Minibinder design against a Bacillota DUF1905 domain-containing protein

A loop methionine marks this site on the DUF1905 domain-containing protein from Bacillota, forming a hydrophobic patch with a tyrosine and an isoleucine from nearby strands.

Target sequence: MTDALAEHDLAFQTQPALNPKTYTFDAKIHESHVGKGGAYVIFPYDVRQEFDKGRVKVDATFDGEPYAGSIVNMGEKNADGSICYILGMLKSIRTKLNKTIDDTVHVTVQERQ

Starting minibinder, 82 residues: PSAAEELLELLLGMIRGQVVDEDRVARLLAAVPDPKRTVRAAMREARRRGLSRKRRRWVYWHLRELYGVDLDFDEDFEDEED

In silico complex, binder last:
């Protein structure tokens, strides 16, 4: 059957090279500006420098709990004036970890497709 | 009332700063046939009513990042200055 070969040939079409680096850091949980539904952590790296783009799809973990999300610029600045990039942290994850706003969480991040 | 009409009302409330039941938001997003269209309609209506661009962008972020709605900021906010 040649269907597997055809699918295999499509797998050789160019895909953008992902950044293979895993970023690991501790982060405080911040409340989103829209009030009590959302939380985020700050991604403490220069996303433009690290990824050559301003938005990045990622596979993350929060204290080992997986999350597929995106790192984005929502218009906030860090204390030094640099762009403050954020990553959302789901309520279900916060509940499972028994963590809330102002708590610290251990974060890993790797770029995904 | 349809799920889309209820979701629209909830989203406008979120943009105005009302506290909403997150589980109800999730159920309505799963129940509507086209959650992207309903969200976009809510953003246009909120803009027409003069509701804060900052709040509209953050609610949009919630829907995309925390509820999984397949939205694109460039499509919905490209004609507005930051």
């Amino acid at each position: 059957m040649t269907d597997a070969l055809a699918e295999h040939d499509l797998a050789f079409q160019t895909q953008p090279a992902l950044n293979p680096k895993t970023y690991t850091f501790d982060a405080k949980i911040h409340e989103s500006h829209v009030g009590k539904g959302g939380a985020y952590v700050i991604f403490p790296y220069d996303v433009r420098q690290e990824f050559d783009k301003g938005r990045v799809k990622v596979d993350a973990t929060f204290d080992g709990e997986p999350y597929a999300g995106s790192i984005v610029n929502m218009g906030e600045k860090n204390a030094d004036g640099s762009i403050c990039y954020i990553l959302g942290m789901l309520k279900s994850i916060r509940t499972k970890l028994n963590k809330t706003i102002d708590d610290t969480v251990h974060v890993t991040v790797q770029e995904r497709q | 009332p349809s799920a889309a009409e209820e979701l629209l009302e909830l989203l406008l409330g979120m943009i105005r700063g009302q506290v909403v039941d997150e589980d109800r938001v999730a159920r309505l997003l799963a129940a509507v046939p086209d959650p992207k269209r309903t969200v976009r309609a809510a953003m246009r209506e909120a803009r027409r009513r003069g509701l804060s661009r900052k709040r509209r962008r953050w609610v949009y972020w919630h829907l995309r990042e925390l509820y999984g709605v397949d939205l694109d900021f460039d499509e919905d906010f490209e004609d507005e200055e930051d």

At the start, Trp58 and Trp61 in binder helix 4 cover this patch of target Met74, Tyr40 and Ile86. The same helix meets the target's glycine-rich loop, Ser32 to Gly38, while the binder's acidic tail reaches target Arg55. All structures and binding effects here are computed, and would have to be checked by experiment. Swaps are always in the binder, and each variant is compared with the parent sequence, the best design up to that point.

1. Glu22Asp/Arg55Tyr changes a helix 2 glutamate that grazes target Lys36 and a helix 4 arginine that hydrogen-bonds to the backbone of target His33. Predicted binding is about the same. Neither new residue keeps a steady contact, which suggests that the arginine's hydrogen bond is dispensable.

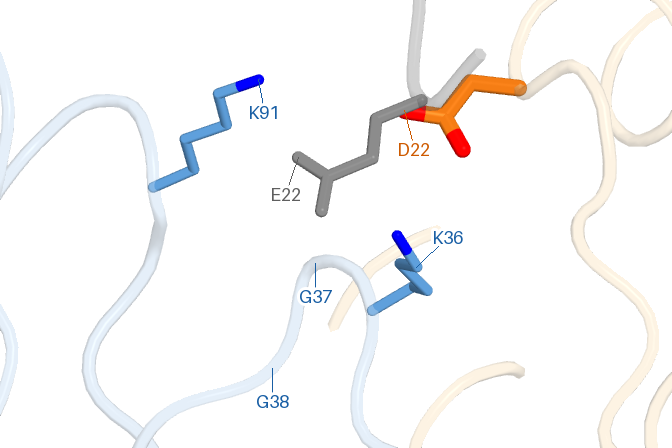
Glu22Asp near target Lys36, Gly37, Gly38 and Lys91, with the old side chain gray, the new one orange and target residues blue. Here and below, any dashes link polar atoms that lie close in one sampled model; a bond that most other predictions lack is treated as absent in the text.

2. Leu66Lys/Asp72Asn replaces a helix 4 leucine that lightly touches target Gly37, Gly38 and Leu90, and a tail aspartate salt-bridged to target Arg55. The variant is less likely to bind, by the model, and has no reliable pose. A lysine in tight surroundings or the loss of the acid could be responsible.

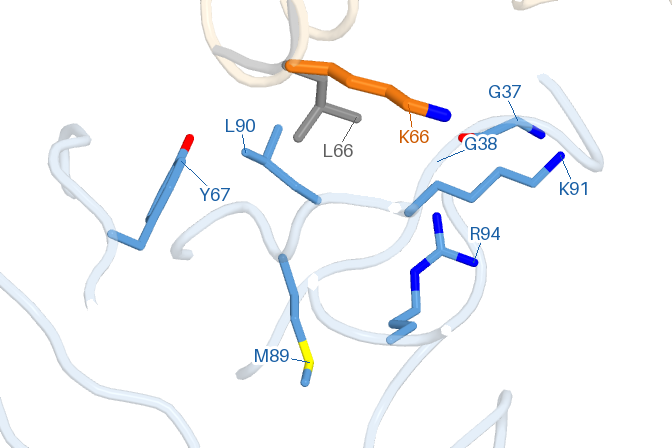
Leu66Lys laid onto the parent's pose, near target Gly37, Gly38, Leu90 and Lys91.

3. His62Ser/Glu65Tyr alters helix 4, where the histidine rests on target Val34 and the glutamate skims target Tyr67, Ser70 and Leu90. Modelled binding holds level. The pose shifts, with Ser62 hydrogen-bonding to the backbone of target Lys36 and Tyr65 lying against target Ser32, Gly38, Ala39, Ile86 and Gly88. Binder Trp58 leaves target Ser32, His33 and Tyr40 for Gly35 and Lys36, so gains and losses may cancel.

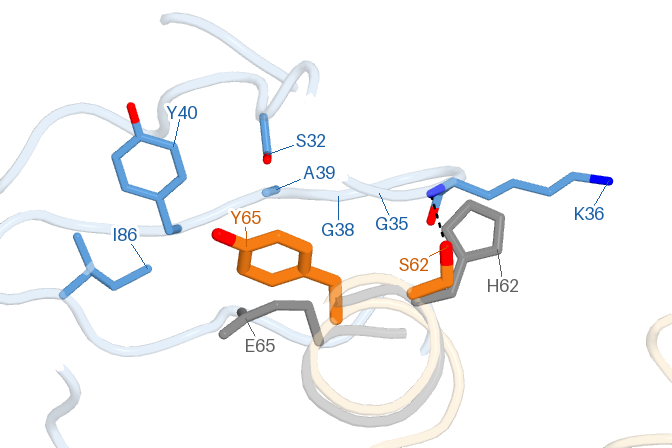
His62Ser/Glu65Tyr with the old binder laid onto the new pose, near target Ser32, Lys36, Gly38 and Ile86.

4. Glu22Asp/His62Phe shortens the acid beside target Lys36 and changes the ring that sits on target Val34. The model finds little difference in binding. Phe62 keeps that contact and adds target Gly37 and Gly38, while binder Asp72 loses its salt bridge. In this parent, the loop appears to tolerate a nonpolar ring.

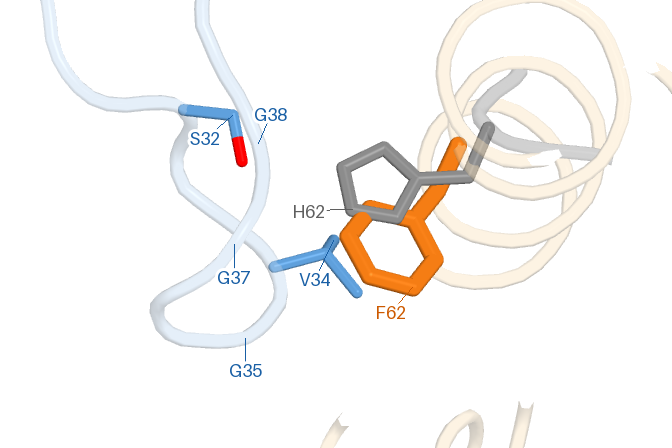
His62Phe beside target Ser32, Val34, Gly35, Gly37 and Gly38.

5. Trp58Lys replaces the helix 4 indole that spans target Ser32, His33, Val34, Tyr40, Met74 and Ile86. This single swap is predicted to impair binding severely. No dependable pose emerges, probably because a slender, charged chain cannot cover the broad nonpolar surface that the indole buries.

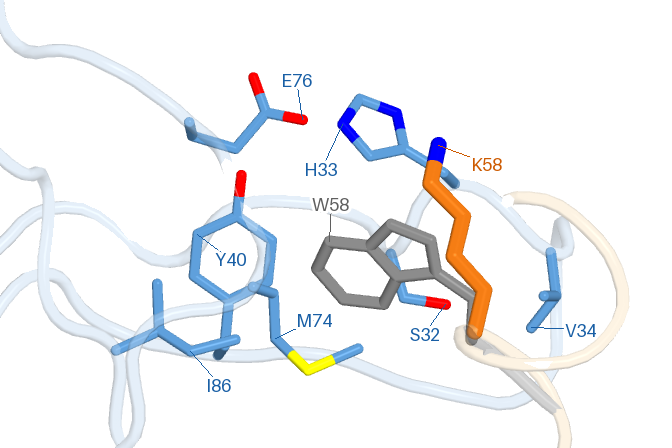
Trp58Lys laid onto the parent's pose, among target His33, Val34, Tyr40, Met74 and Ile86.

6. Leu66Ala trims the helix 4 leucine that brushes target Gly37, Gly38 and Leu90. The modelled interface improves greatly, and this becomes the parent sequence. Ala66 lightly touches the same residues and target Lys91, and binder His62 gains target Gly35, although the Asp72 salt bridge and the contact of Trp58 with target Ser32 disappear. A small side chain may let the helix settle more comfortably against these loops than leucine or lysine does.

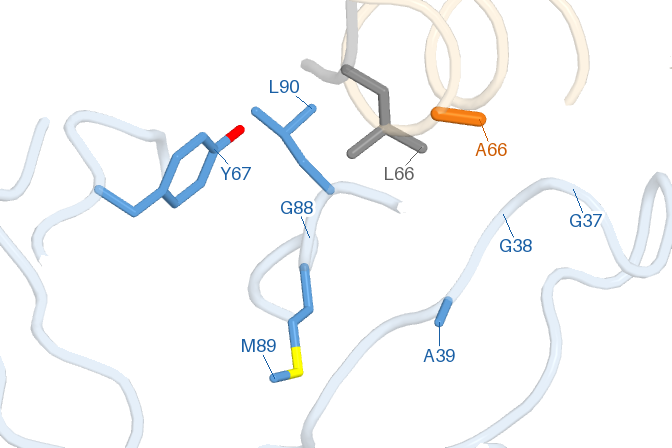
Leu66Ala near target Gly37, Gly38, Met89 and Leu90.

7. Lys36Pro/Tyr60Ala changes residues in binder helices 3 and 4, neither in steady contact with the target. By the model, binding becomes less likely. The new residues also stay clear of the target, yet His62 loses target Ser32 and Gly35, and binder Phe73 loses target Arg55. The effect is probably indirect: proline can disrupt a helix, and removing a ring can loosen the fold.

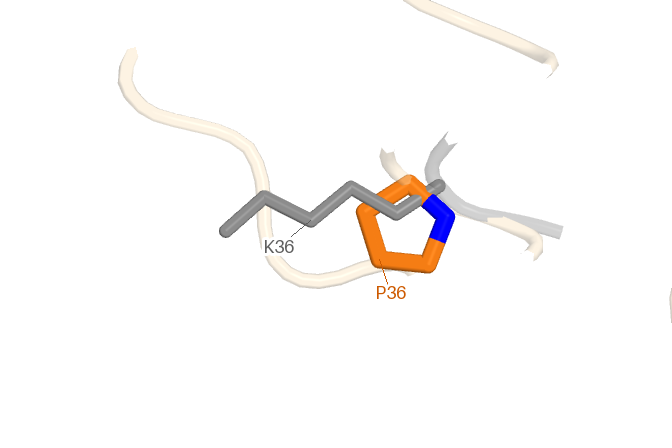
Lys36Pro in the binder, with no target residue close enough to draw.

8. Trp61Phe/Leu63Met swaps a helix 4 ring lying on target Tyr40, Met74, Ile86 and Gly88, plus a nearby leucine with no steady target contact. The pair is predicted to improve binding and is carried forward. Phe61 retains those partners and adds target Val72, while Met63 stays off the interface. The smaller ring may fit the patch better, though the methionine could contribute from within the binder.

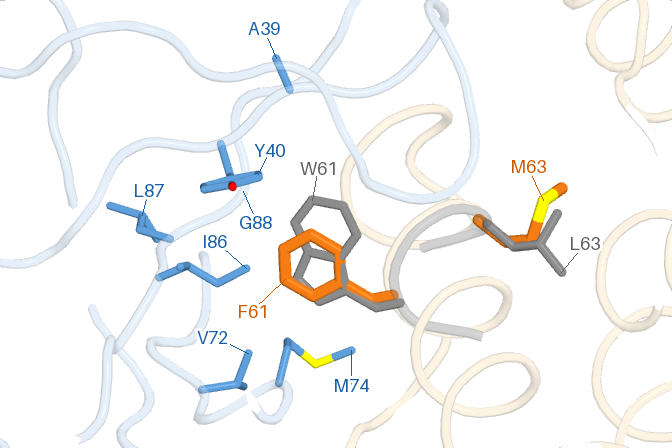
Trp61Phe/Leu63Met with target Tyr40, Val72, Met74, Ile86 and Gly88.

9. Asp82Gln neutralizes the binder's C-terminal side chain, which just reaches target Ile83. Computed binding is essentially unchanged. Gln82 makes only glancing contact with target Arg48, Asn73 and Ile83, and binder Lys54 loses a salt bridge to target Glu76. Neither that bridge nor the terminal aspartate seems critical here.

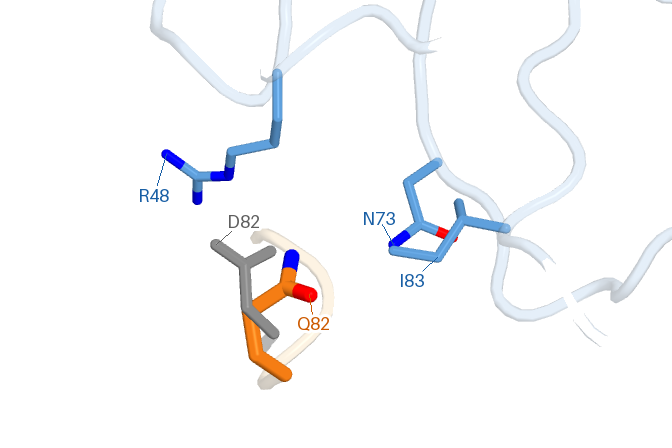
Asp82Gln near target Arg48, Asn73 and Ile83.

10. Phe61Arg/Asp82Glu replaces the ring on the hydrophobic patch and lengthens the acid next to target Ile83. The result is far less likely to bind, by the model, which cannot place it with confidence. Burying arginine's charge against target Val72, Met74 and Ile86 is the likelier cause, though the swaps are not tested separately.

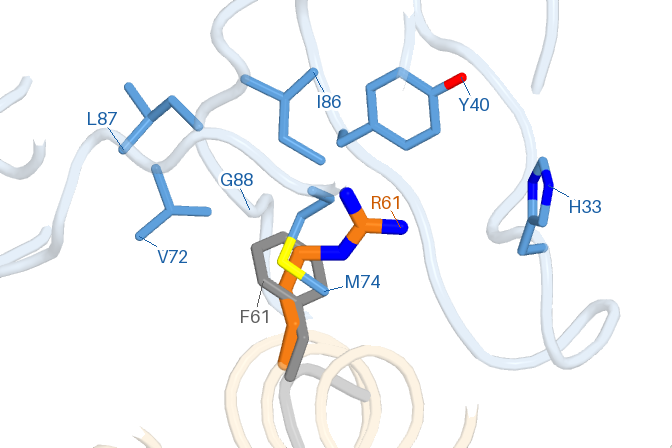
Phe61Arg laid onto the parent's pose, facing target Tyr40, Val72, Met74 and Ile86.

11. Val59Ala/Arg64Lys changes a helix 4 valine that leans on target Val34 and an arginine close to the like charge of target Arg112. The modelled interface deteriorates sharply. Ala59 scarcely reaches Val34, while Lys64 hydrogen-bonds to target Tyr67 and binder Glu65 gains hydrogen bonds to the backbone of target Leu90 and Lys91. These bonds apparently cannot make up for losing the valine's packing, the arginine, or both.

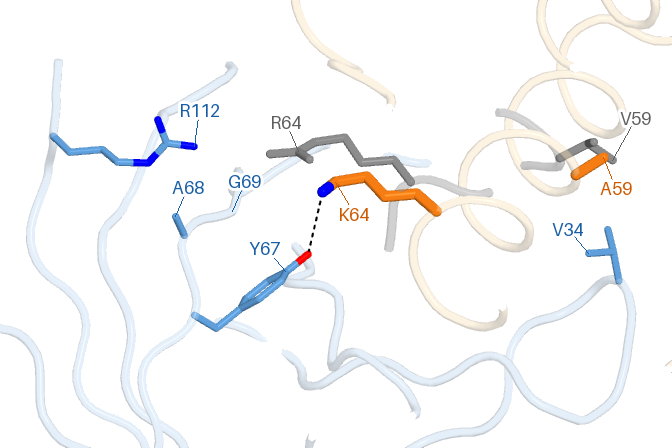
Val59Ala/Arg64Lys with target Val34, Tyr67 and Arg112.

12. Glu65Ile/Asp79Trp replaces two acids. Glu65 in helix 4 now hydrogen-bonds to target Tyr67 and touches target Gly88 and Leu90, and Asp79 in the tail pairs with target Arg55. Together the swaps are predicted to impair binding. Ile65 sits against target Gly38, Ala39, Gly88 and Leu90, Trp79 only grazes Arg55, and Phe61 loses target Val72. Added nonpolar bulk seems a poor exchange for those polar interactions.

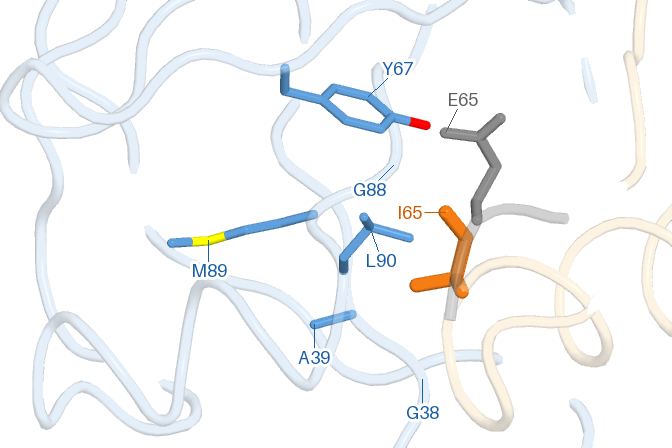
Glu65Ile among target Gly38, Ala39, Tyr67, Gly88 and Leu90.

13. Arg64Gln/Phe73Ile removes the positive charge near target Arg112 and a tail ring resting on target Arg55, Ser70 and Val72. Binding becomes much less likely, by the model. Gln64 hardly touches target Tyr67 and Leu90, Ile73 keeps only faint contacts, and binder Asp74 loses its salt bridge to target Lys57. The ring may anchor the tail, but the arginine swap could share the cost.

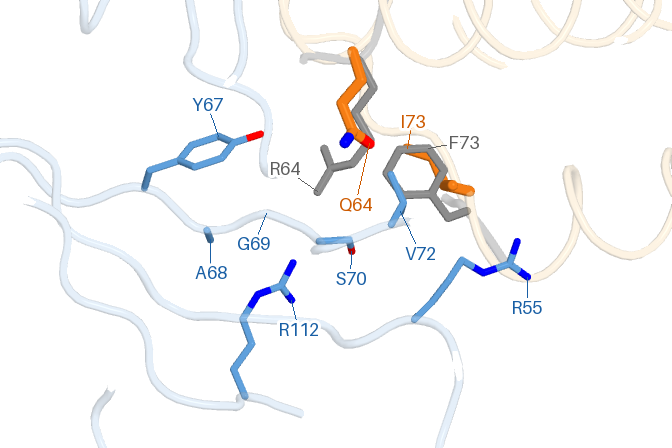
Arg64Gln/Phe73Ile with target Arg55, Tyr67, Ser70, Val72 and Arg112.

14. Arg64Asn/Asp82His changes the same arginine near target Arg112, along with the terminal acid by target Ile83. The modelled interface deteriorates. Asn64 merely brushes target Leu90, and His82 has no stable partner. Every variant lacking Arg64 has fared worse despite its apparent charge repulsion. The contacts do not explain this, and each variant carries a second swap.

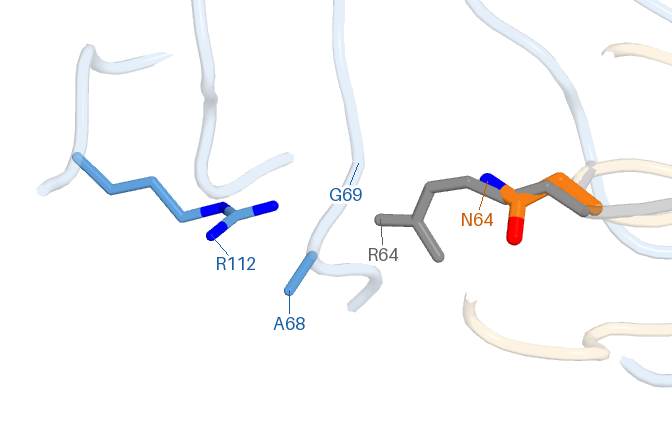
Arg64Asn near target Ala68, Gly69 and Arg112.

15. Ala31Leu/Tyr60Trp enlarges residues in helices 2 and 4 that have no steady target contact. This variant is more likely to bind, by the model, and becomes the parent sequence. Both remain off the interface, but Phe77 in the binder's tail gains contact with target Val72. Better packing within the binder may help position the tail.

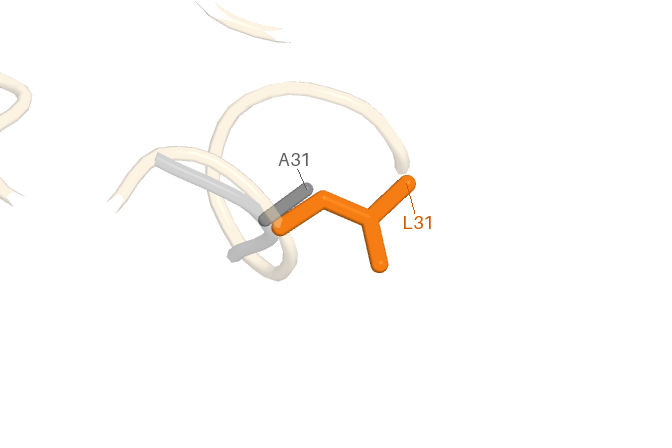
Ala31Leu, with no target residue near enough to show.

16. His62Thr replaces the helix 4 histidine, which now hydrogen-bonds to target Ser32 and lies along target Val34, Gly35 and Gly37. The swap is predicted to impair binding. Thr62 bonds to Ser32 and the Val34 backbone, but the pose shifts: Phe61 leaves target Val72, and binder Arg57 loses its bond to the backbone of target Met74. The shorter side chain may satisfy the loop at the expense of the patch.

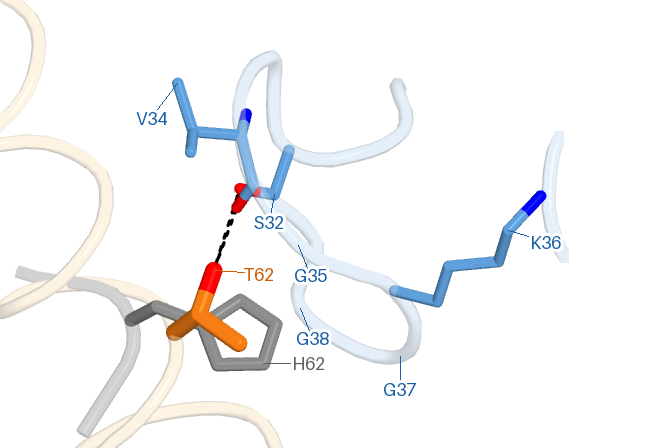
His62Thr beside target Ser32, Val34, Gly35 and Gly37.

17. His62Met puts a flexible, nonpolar chain in place of the same histidine at target Ser32 and Val34. A large deterioration of the modelled interface follows. Met62 contacts target Val34, Gly37 and Gly38 without bonding to Ser32, and Trp58 loses a hydrogen bond to the backbone of target Met74. Histidine's combination of shape and polarity seems to matter in this parent. Serine and phenylalanine are tolerated in the starting sequence, with companion swaps, so the preference may depend on context.

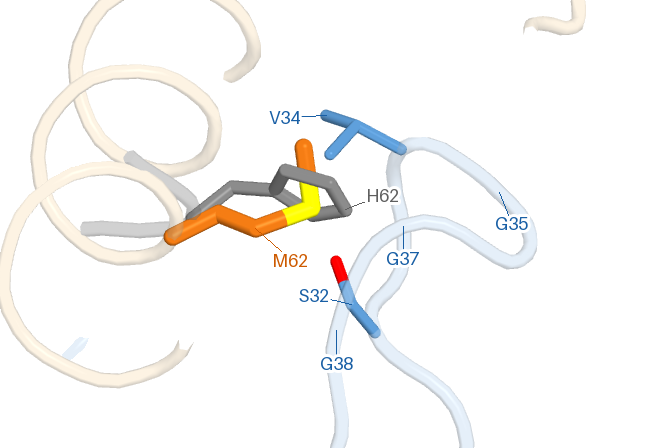
His62Met beside target Ser32, Val34, Gly37 and Gly38.

The best design overall is variant 15, which carries Ala31Leu/Tyr60Trp/Trp61Phe/Leu63Met/Leu66Ala. By the model, it is far more likely to bind than the start, and its interface is predicted with confidence.

Final sequence: PSAAEELLELLLGMIRGQVVDEDRVARLLALVPDPKRTVRAAMREARRRGLSRKRRRWVWFHMREAYGVDLDFDEDFEDEED

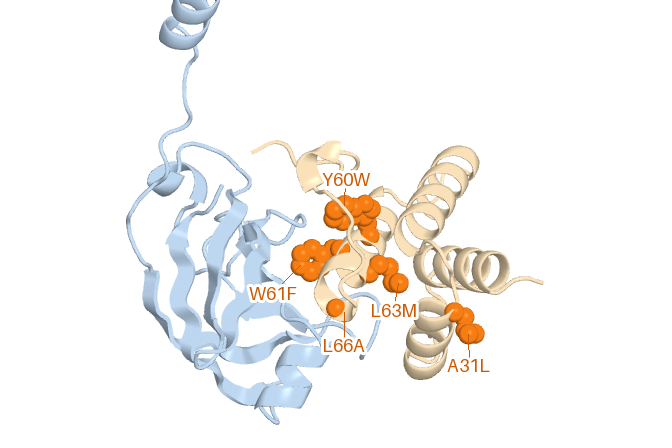
The whole final complex, with the target pale blue, the binder pale orange and side chains that differ from the start as orange spheres.

For this target, the predictions favor a helix that lays aromatic rings, Trp58 and Phe61, over target Met74 and Ile86. They also favor a small residue at binder position 66, where alanine gives the only gain traced to a single swap and ends up bonded backbone to backbone with target Lys91. Along the same helix, the preferred design keeps Val59 on target Val34, His62 bonded to target Ser32, Glu65 bonded to target Tyr67, and Arg64, whose role is unexplained.

In the tail, the favored arrangement mixes rings and acids: Phe73 and Phe77 meet target Val72, while Asp74 and Asp79 pair with target Arg55. Larger residues at binder positions 31 and 60 appear to help as a pair from outside the interface. The predictions argue against positive charge on the hydrophobic patch, long side chains at position 66, and threonine or methionine at position 62. Less certainly, since those swaps come in pairs, they also discourage shrinking Val59 or Phe73, replacing Arg64, or trading the acids at 65 and 79 for nonpolar bulk.